Side-chain substitutions in a helical minibinder against a clostridial immunity protein

The surface this binder covers is a patch of helices and loops on an Immunity protein 30 domain-containing protein from Clostridia. It takes in hydrophobic side chains on a helix near the N-terminus, a loop leading into a helix further along, and the C-terminal tail. The binder is an 86-residue miniprotein that lays two helices across it. All structures and outcomes here are computed, with each change judged by a model's assessment of the interface rather than by experiment.

Target sequence: MYKKDWLLNQIDDLVEFLAKVFLNQTTTEYLPENIVNSTSDELYNSLDRLICEKKINEAENLLFDKIEVQNPKHLAIAINFYGKLNKLPDETLEEANYSREEINQGLNDILDKFGIKIDLK

Starting binder: SKLEEEIKILKEQIRALFRLIQSLIMDRFSYLRALKRVEERGEEDGYEGNMLKEEIKITQDRINKLLKELIETMKELEEAEEELAQ

Computed backbone of the complex, before any changes:
């Protein structure tokens, strides 16, 4: 009963684990070197703007459309994206025609795209 | 105590797994970037492209096996720490 899948029971725990292992970071914050003129920085900024506009489905579609599996910054951007979404209240997600369950599914889809397998069972 | 020694060993194993996985992740990204350049030349089905595809698969399989081991070791550590706290 007190044994918990401490790493994988909550989306925040999963996001933190991914940041530690795959990005060698203690935070999920994306830290671009050049916010202007980088295609990765442009993707990050476009996603952030769309989240602020509550266009979450459009943001998620853009992420999957632009992600490049050879670019480690894109993995960082994806982890940051779902971390931000999970911090939003349920009301905000519902207003954007999105759900907490879709965050978990989207993060798993990102892991599949990068070839990362984490066995939750 | 024996339990405290087990916890120390588990923490050392977790640290070693983190370093190995991170190194393999960097290797895999490097192979992926190299494969992208080969693909841009239209040569992905040639010798170099096939070699890179194999290296990517090998490193992916290694990373995933080590991730499973890491997660299992982290669960063992949590159990041991909970037992010690009692």
């Amino acid at each position: 009963m007190y044994k918990k899948d401490w790493l994988l029971n909550q989306i925040d725990d999963l996001v933190e684990f991914l940041a530690k292992v795959f990005l060698n970071q203690t935070t999920t914050e994306y830290l671009p070197e050049n916010i202007v003129n980088s295609t990765s920085d442009e993707l990050y900024n476009s996603l952030d703007r769309l989240i602020c506009e509550k266009k979450i489905n459009e943001a998620e579609n853009l992420l999957f459309d632009k992600i490049e599996v050879q670019n480690p910054k894109h993995l960082a951007i994806a982890i940051n994206f779902y971390g931000k979404l999970n911090k939003l209240p349920d009301e905000t997600l519902e207003e954007a025609n999105y759900s907490r369950e879709e965050i978990n599914q989207g993060l798993n889809d990102i892991l599949d795209k990068f070839g990362i397998k984490i066995d939750l069972k | 105590s024996k339990l405290e020694e087990e916890i120390k060993i588990l923490k050392e194993q977790i640290r070693a797994l983190f370093r190995l996985i991170q190194s393999l992740i960097m290797d895999r990204f490097s192979y992926l970037r190299a494969l992208k350049r080969v693909e841009e030349r239209g040569e992905e089905d040639g010798y170099e492209g096939n070699m890179l595809k194999e290296e990517i698969k090998i490193t992916q399989d290694r990373i995933n096996k080590l991730l499973k081991e890491l997660i299992e070791t982290m669960k063992e550590l949590e159990e041991a720490e909970e037992e010690l706290a009692q």

At the start, the binder's first helix sets Phe18, Ile21 and Ile25 against target Val21, and Phe29 and Leu32 against the region around target Gln70. Its second helix brings Leu67, Leu70 and Met74 to target Phe17, and Asn64 to the tail. Each trial makes one substitution in the running best and is compared with it.

Trial 1 is Gln22Arg, in the first helix, and it is predicted to boost binding. The glutamine hydrogen-bonds to the backbone of target Lys20. Arginine keeps that bond, adds one to the backbone of target Val21 and lies against target Asn24. A likely reason is that its long arm and multiple donors suit the carbonyls exposed where a target helix ends. Elsewhere, binder Ile71 gains contact with target Phe17 and Leu120, and binder Lys75 bonds to the backbone of target Lys121, while binder Ile25 and Glu78 lose contact with target Val21 and Lys4, respectively. This design becomes the running best.

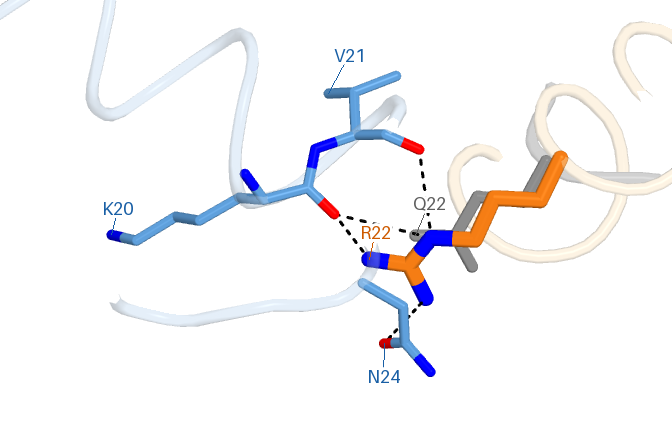
Gln22Arg beside target Lys20, Val21 and Asn24, with the old side chain in gray, the new one in orange and target residues in blue. Here and below, any dashes link polar atoms that lie close in one sampled model; the text counts only contacts that most of the models share.

In trial 2, Phe18His leaves predicted affinity about the same. The phenylalanine, also in the first helix, rests on target Val21, whereas histidine meets target Lys20. A smaller, more polar ring does as well, which suggests the hydrophobic contact here contributes little. Phe18 stays.

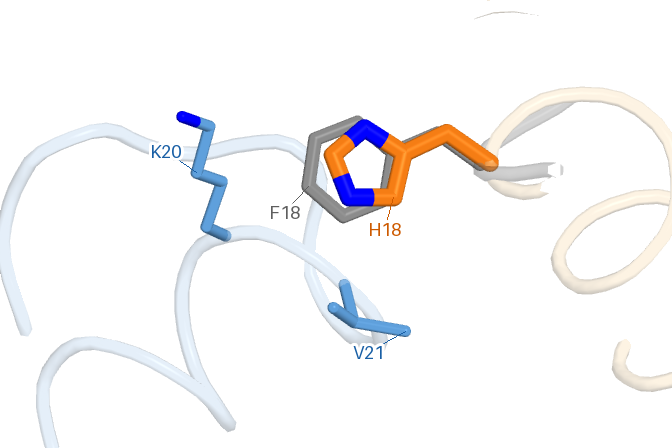
Phe18His with target Lys20 and Val21.

Trial 3, Met74Val in the second helix, ranks worse. Methionine reaches target Phe17, but valine only grazes target Leu7. Binder Ile71 also leaves Phe17, and the bonds from binder Arg22 to target Val21 and binder Lys75 to target Lys121 disappear, although binder Lys36 picks up target Gln70. Valine is probably too short to cover the aromatic ring, so Met74 is kept.

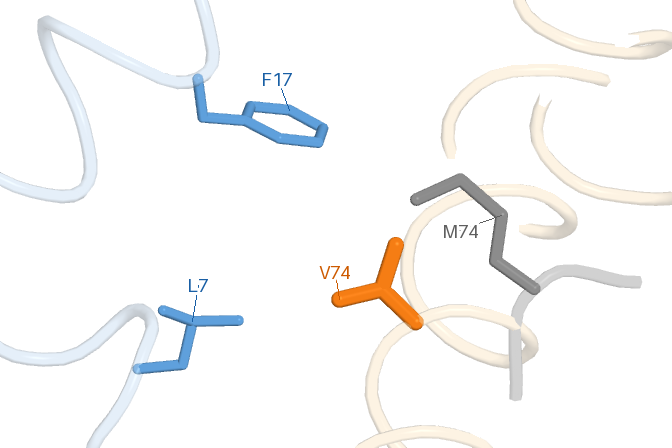
Met74Val with target Leu7 and Phe17.

With Arg22Lys in trial 4, the modelled interface deteriorates. Lysine touches target Val21 but loses arginine's bonds to the Lys20 and Val21 backbone, along with the Asn24 contact. Both side chains are positive, so the arginine's value seems to lie in its broad, flat guanidinium group, which can bridge neighboring acceptors.

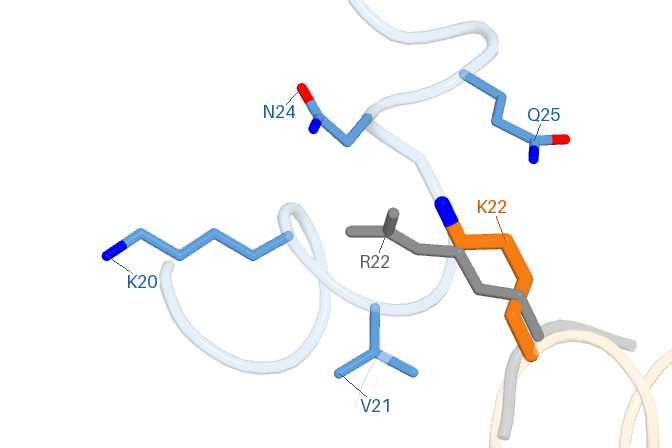
Arg22Lys with target Lys20, Val21, Asn24 and Gln25.

Trial 5 makes Asn64Gln in the second helix, and predicted affinity is lower. Asparagine bonds to the backbone of both Gly115 and Lys117 in the target's tail. Glutamine still bonds to and rests against Lys117, but lets go of Gly115. The amide is the same, so the extra methylene presumably carries it past the spot where it can serve both partners.

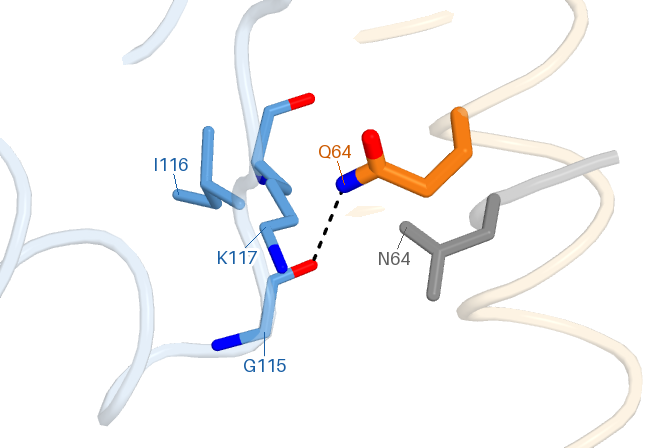
Asn64Gln with target Gly115, Ile116 and Lys117.

Leu67Arg, trial 6, is predicted to diminish binding sharply. Leucine sits against target Phe17, and with arginine in its place the model cannot settle on a reliable arrangement of the complex. There are no new contacts to interpret, but forcing a charged group into a hydrophobic patch is a plausible cause.

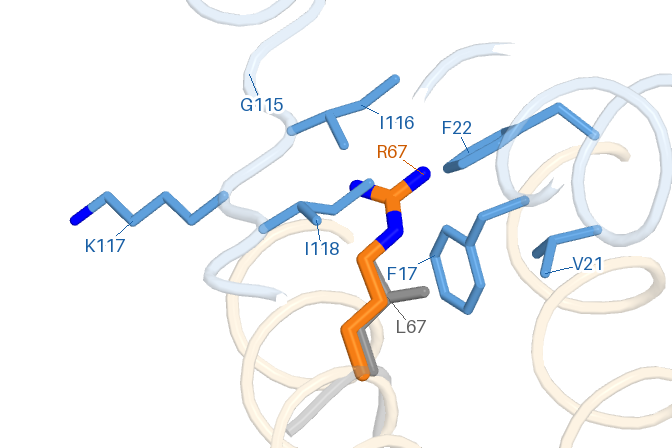
Leu67Arg laid onto the earlier design's pose, with target Phe17, Val21, Phe22 and Gly115 through Ile118.

For trial 7, Phe29Met in the first helix, the predicted effect is strongly negative. The phenylalanine ring nestles among target Gln70, Asn71, Pro72, Leu75 and Phe114. With methionine, the binder's placement becomes uncertain. Methionine is hydrophobic too, so I infer that this site depends on the breadth and rigidity of a ring.

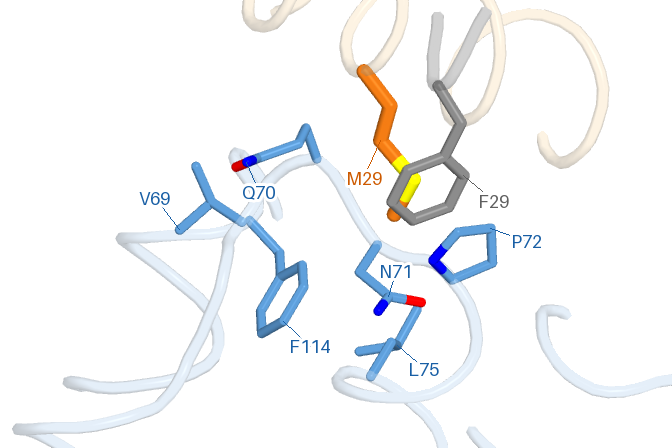
Phe29Met with target Val69, Gln70, Asn71, Pro72, Leu75 and Phe114.

Trial 8 is Leu32Ile, about a turn further along, and it ranks far worse. Both isomers contact target Val69 and Gln70, and the only loss is the distant bond from binder Lys75 to target Lys121. The contacts do not explain a drop this large. Isoleucine's branching next to the backbone might disturb the helix or its fit, but that is a guess.

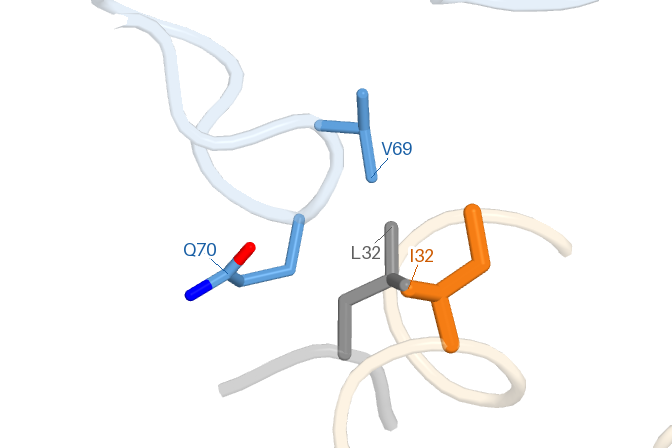
Leu32Ile with target Val69 and Gln70.

In trial 9, Arg37Lys makes no appreciable difference to the modelled interface. Neither side chain at this first-helix position has a lasting contact with the target, and the charge is preserved. The same exchange is costly at binder position 22, a reminder that how conservative a substitution is depends on where it sits. Arg37 remains.

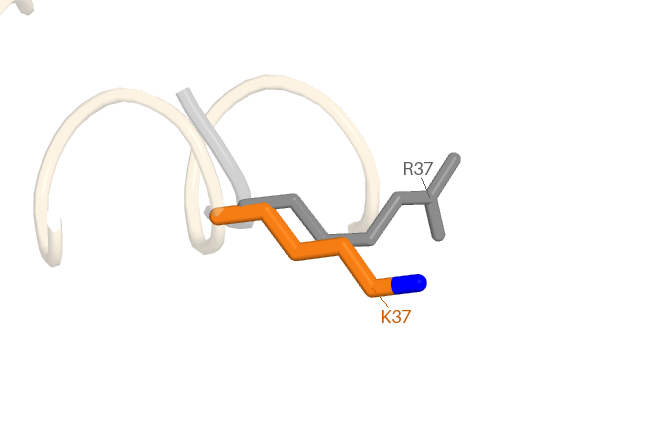
Arg37Lys, with no target residue near enough to be drawn.

Trial 10, Arg28Val in the first helix, ranks about level with the running best. Arginine bonds to the backbone of target Phe114, while valine has no consistent partner. Binder Ile21 gains contact with target Val21 and Phe22, but binder Gln60 leaves target Gly115 and binder Lys75 loses its bond to target Lys121. Either these changes cancel or the Arg28 bond is worth little. The substitution is not adopted.

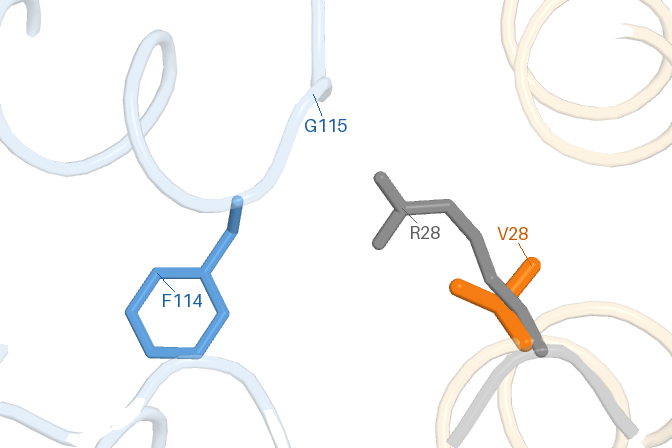
Arg28Val with target Phe114 and Gly115.

Trial 11 introduces Phe18Glu, and the modelled interface improves. Phenylalanine's contact with target Val21 gives way to a glutamate that only brushes Lys20 and Val21. Binder Ile21 now reaches target Val21 and Phe22, and binder Arg22 lies close to the like charge of target Lys20. A negative charge may ease that positive neighborhood, which would fit the lack of gain from histidine. No salt bridge appears, though, so this remains an inference. The design with Glu18 and Arg22 is now the running best.

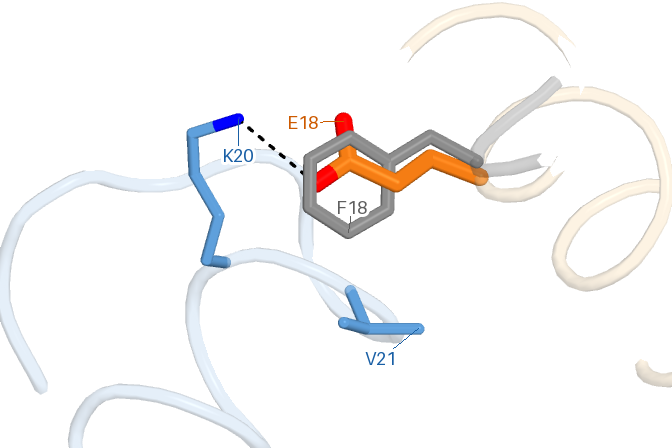
Phe18Glu with target Lys20 and Val21.

With Leu67Phe in trial 12, predicted affinity is much lower. Leucine contacts target Phe17 and Phe22, and phenylalanine extends this to Val21, Ile116 and Ile118. However, binder Asn64 loses its bond to target Gly115, binder Ile21 comes off target Phe22, and binder Arg22 is no longer near target Lys20. The ring may wedge the surfaces apart despite touching more residues. Together with the arginine result, this suggests a site with little room for anything larger than leucine.

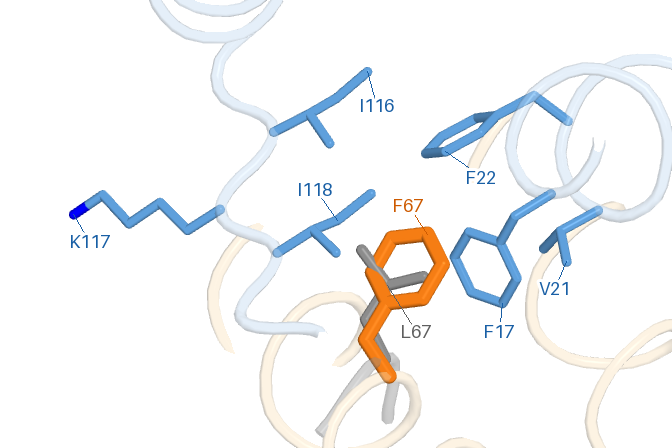
Leu67Phe with target Phe17, Val21, Phe22, Ile116, Lys117 and Ile118.

Trial 13, Glu18Arg, is predicted to diminish binding. Where glutamate skims target Lys20 and Val21, arginine skims only Lys20. Binder Ile21 loses target Val21 and Phe22, and binder Arg22 is no longer close to target Lys20. Direct contact is slight either way, so charge is the likelier explanation, with another positive group fitting poorly near that lysine and arginine.

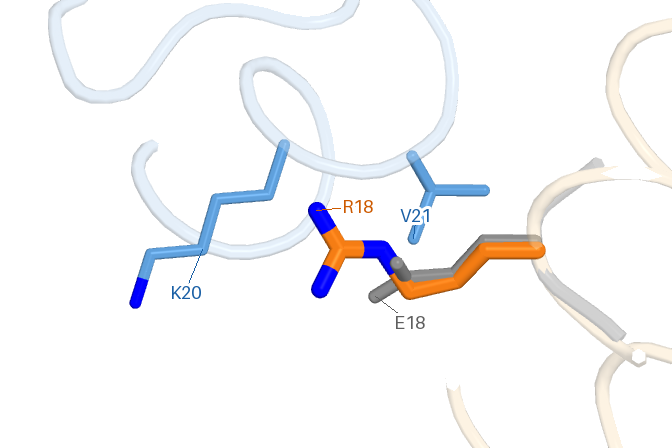
Glu18Arg with target Lys20 and Val21.

In trial 14, Arg22Val has a large negative predicted effect. In the running best, arginine bonds to target Asn24 as well as the Lys20 and Val21 backbone. Valine retains only a nonpolar contact with Val21. Binder Ile21 also loses target Val21 and Phe22, and binder Leu67 loses target Phe22. Removing the polar anchor appears to loosen the nearby hydrophobic packing, and relieving the like-charge pairing with Lys20 does not compensate.

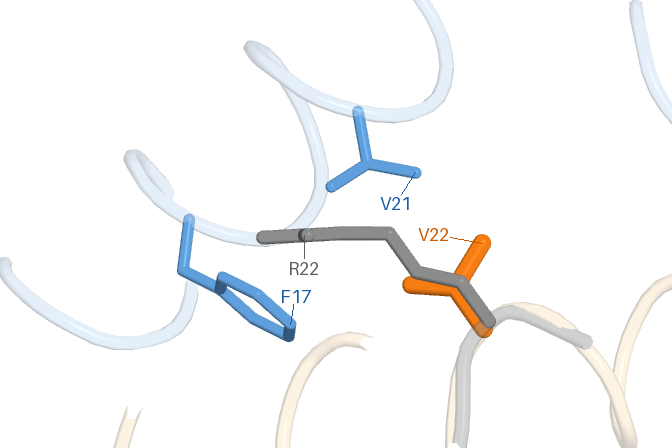
Arg22Val, with the old binder laid onto the new pose and target Phe17 and Val21 drawn.

Arg22Ala, trial 15, ranks worse. Alanine makes none of arginine's hydrogen bonds and has only glancing contact with target Gln25 and Thr26. Binder Ile21 leaves target Phe22, and binder Leu70 leaves target Val21. The penalty is milder than with valine, perhaps because alanine is more comfortable in a helix, but lysine, valine and alanine all point to the importance of those bonds.

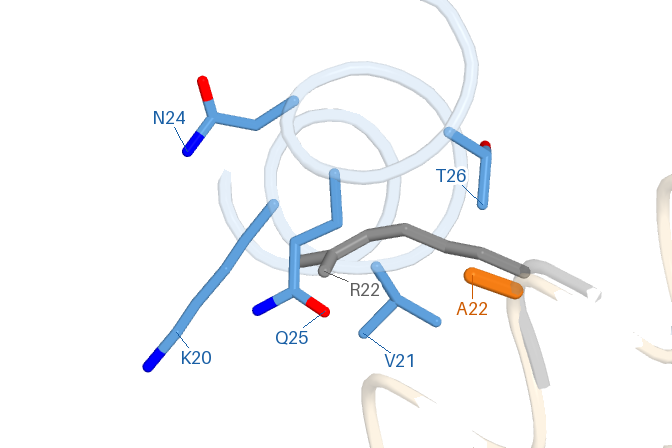
Arg22Ala with target Lys20, Val21, Asn24, Gln25 and Thr26.

Trial 16 is Arg28Met, and predicted affinity is essentially unchanged. Methionine gives up the bond to the target Phe114 backbone and lightly meets Phe114 and Ile116. Binder Gln60 now bonds to that backbone, possibly standing in for the arginine. Binder Ile21 loses target Phe22, and binder Arg22 is no longer beside target Lys20. Arg28 is retained.

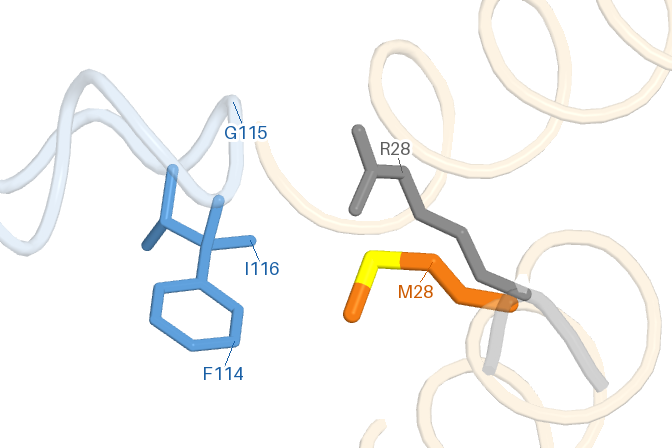
Arg28Met with target Phe114, Gly115 and Ile116.

For Arg28Tyr in trial 17, the predicted effect is neutral. Tyrosine preserves the bond to the target Phe114 backbone, so position 28 appears tolerant with or without it. Binder Arg22 again parts from target Lys20, and binder Ile21 loses target Val21 and Phe22. That this costs nothing evident is a reason not to lean on Ile21 when explaining other outcomes. The running best stands.

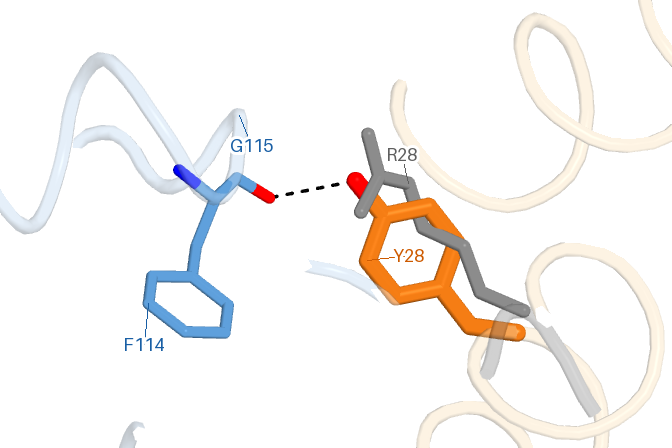
Arg28Tyr with target Phe114 and Gly115.

With Asn64Leu in trial 18, the modelled interface deteriorates. Leucine is close to asparagine in shape, but its side chain cannot bond to the backbone of target Gly115 or Lys117. It leans on target Ile116 instead, and binder Leu67 gains target Ile118. As with glutamine, the likely cost is breaking the paired backbone bonds, which the added hydrophobic contact does not repay.

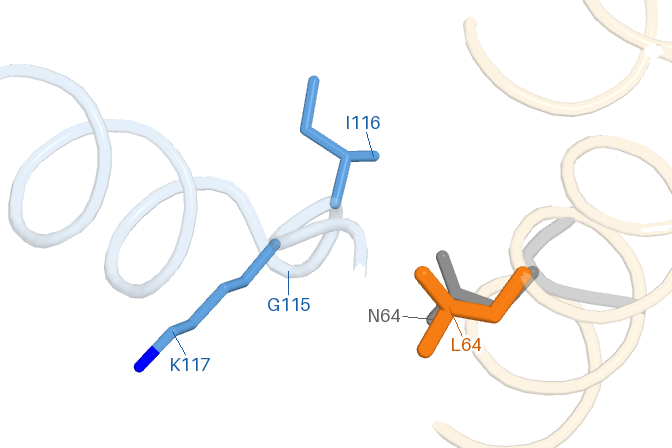
Asn64Leu with target Gly115, Ile116 and Lys117.

The best design overall is the one from trial 11, carrying Gln22Arg and Phe18Glu. It ranks far better than the starting binder, and its interface is predicted with confidence.

Final binder: SKLEEEIKILKEQIRALERLIRSLIMDRFSYLRALKRVEERGEEDGYEGNMLKEEIKITQDRINKLLKELIETMKELEEAEEELAQ

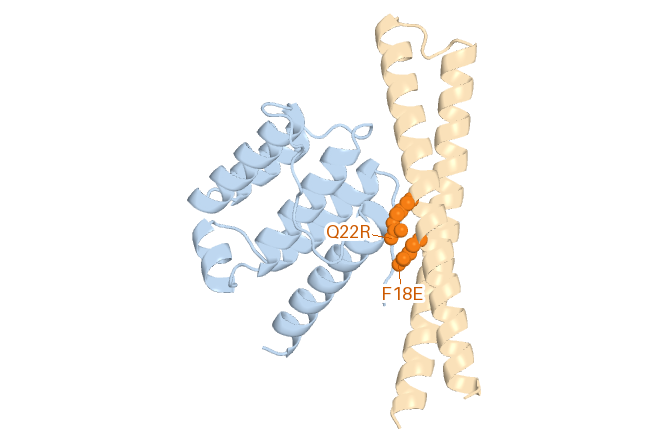
The whole final complex, with the target in pale blue, the binder in pale orange and the side chains that differ from the start as orange spheres.

For this target, the predictions favor closely fitted hydrophobic side chains flanked by hydrogen bonds to exposed backbone. On the binder's first helix, that means an aromatic ring at 29 for the site around target Pro72 and Phe114, leucine at 32 against target Val69 and Gln70, and arginine at 22 to engage target Lys20, Val21 and Asn24. Glutamate is preferred at 18, probably for its charge. On the second helix, they favor the short amide of asparagine at 64 for the tail backbone, leucine at 67 against target Phe17 and Phe22, and methionine's reach at 74. Binder positions 28 and 37 accept the alternatives tried.

The computed results argue against extra bulk or positive charge at binder position 67, losing the ring at 29, and the beta-branched replacements tried at 22, 32 and 74. They also disfavor arginine at 18 and a longer or nonpolar side chain at 64. Even lysine for Arg22 is predicted to weaken binding, so exact shape and donor placement appear to matter as much as general chemical class.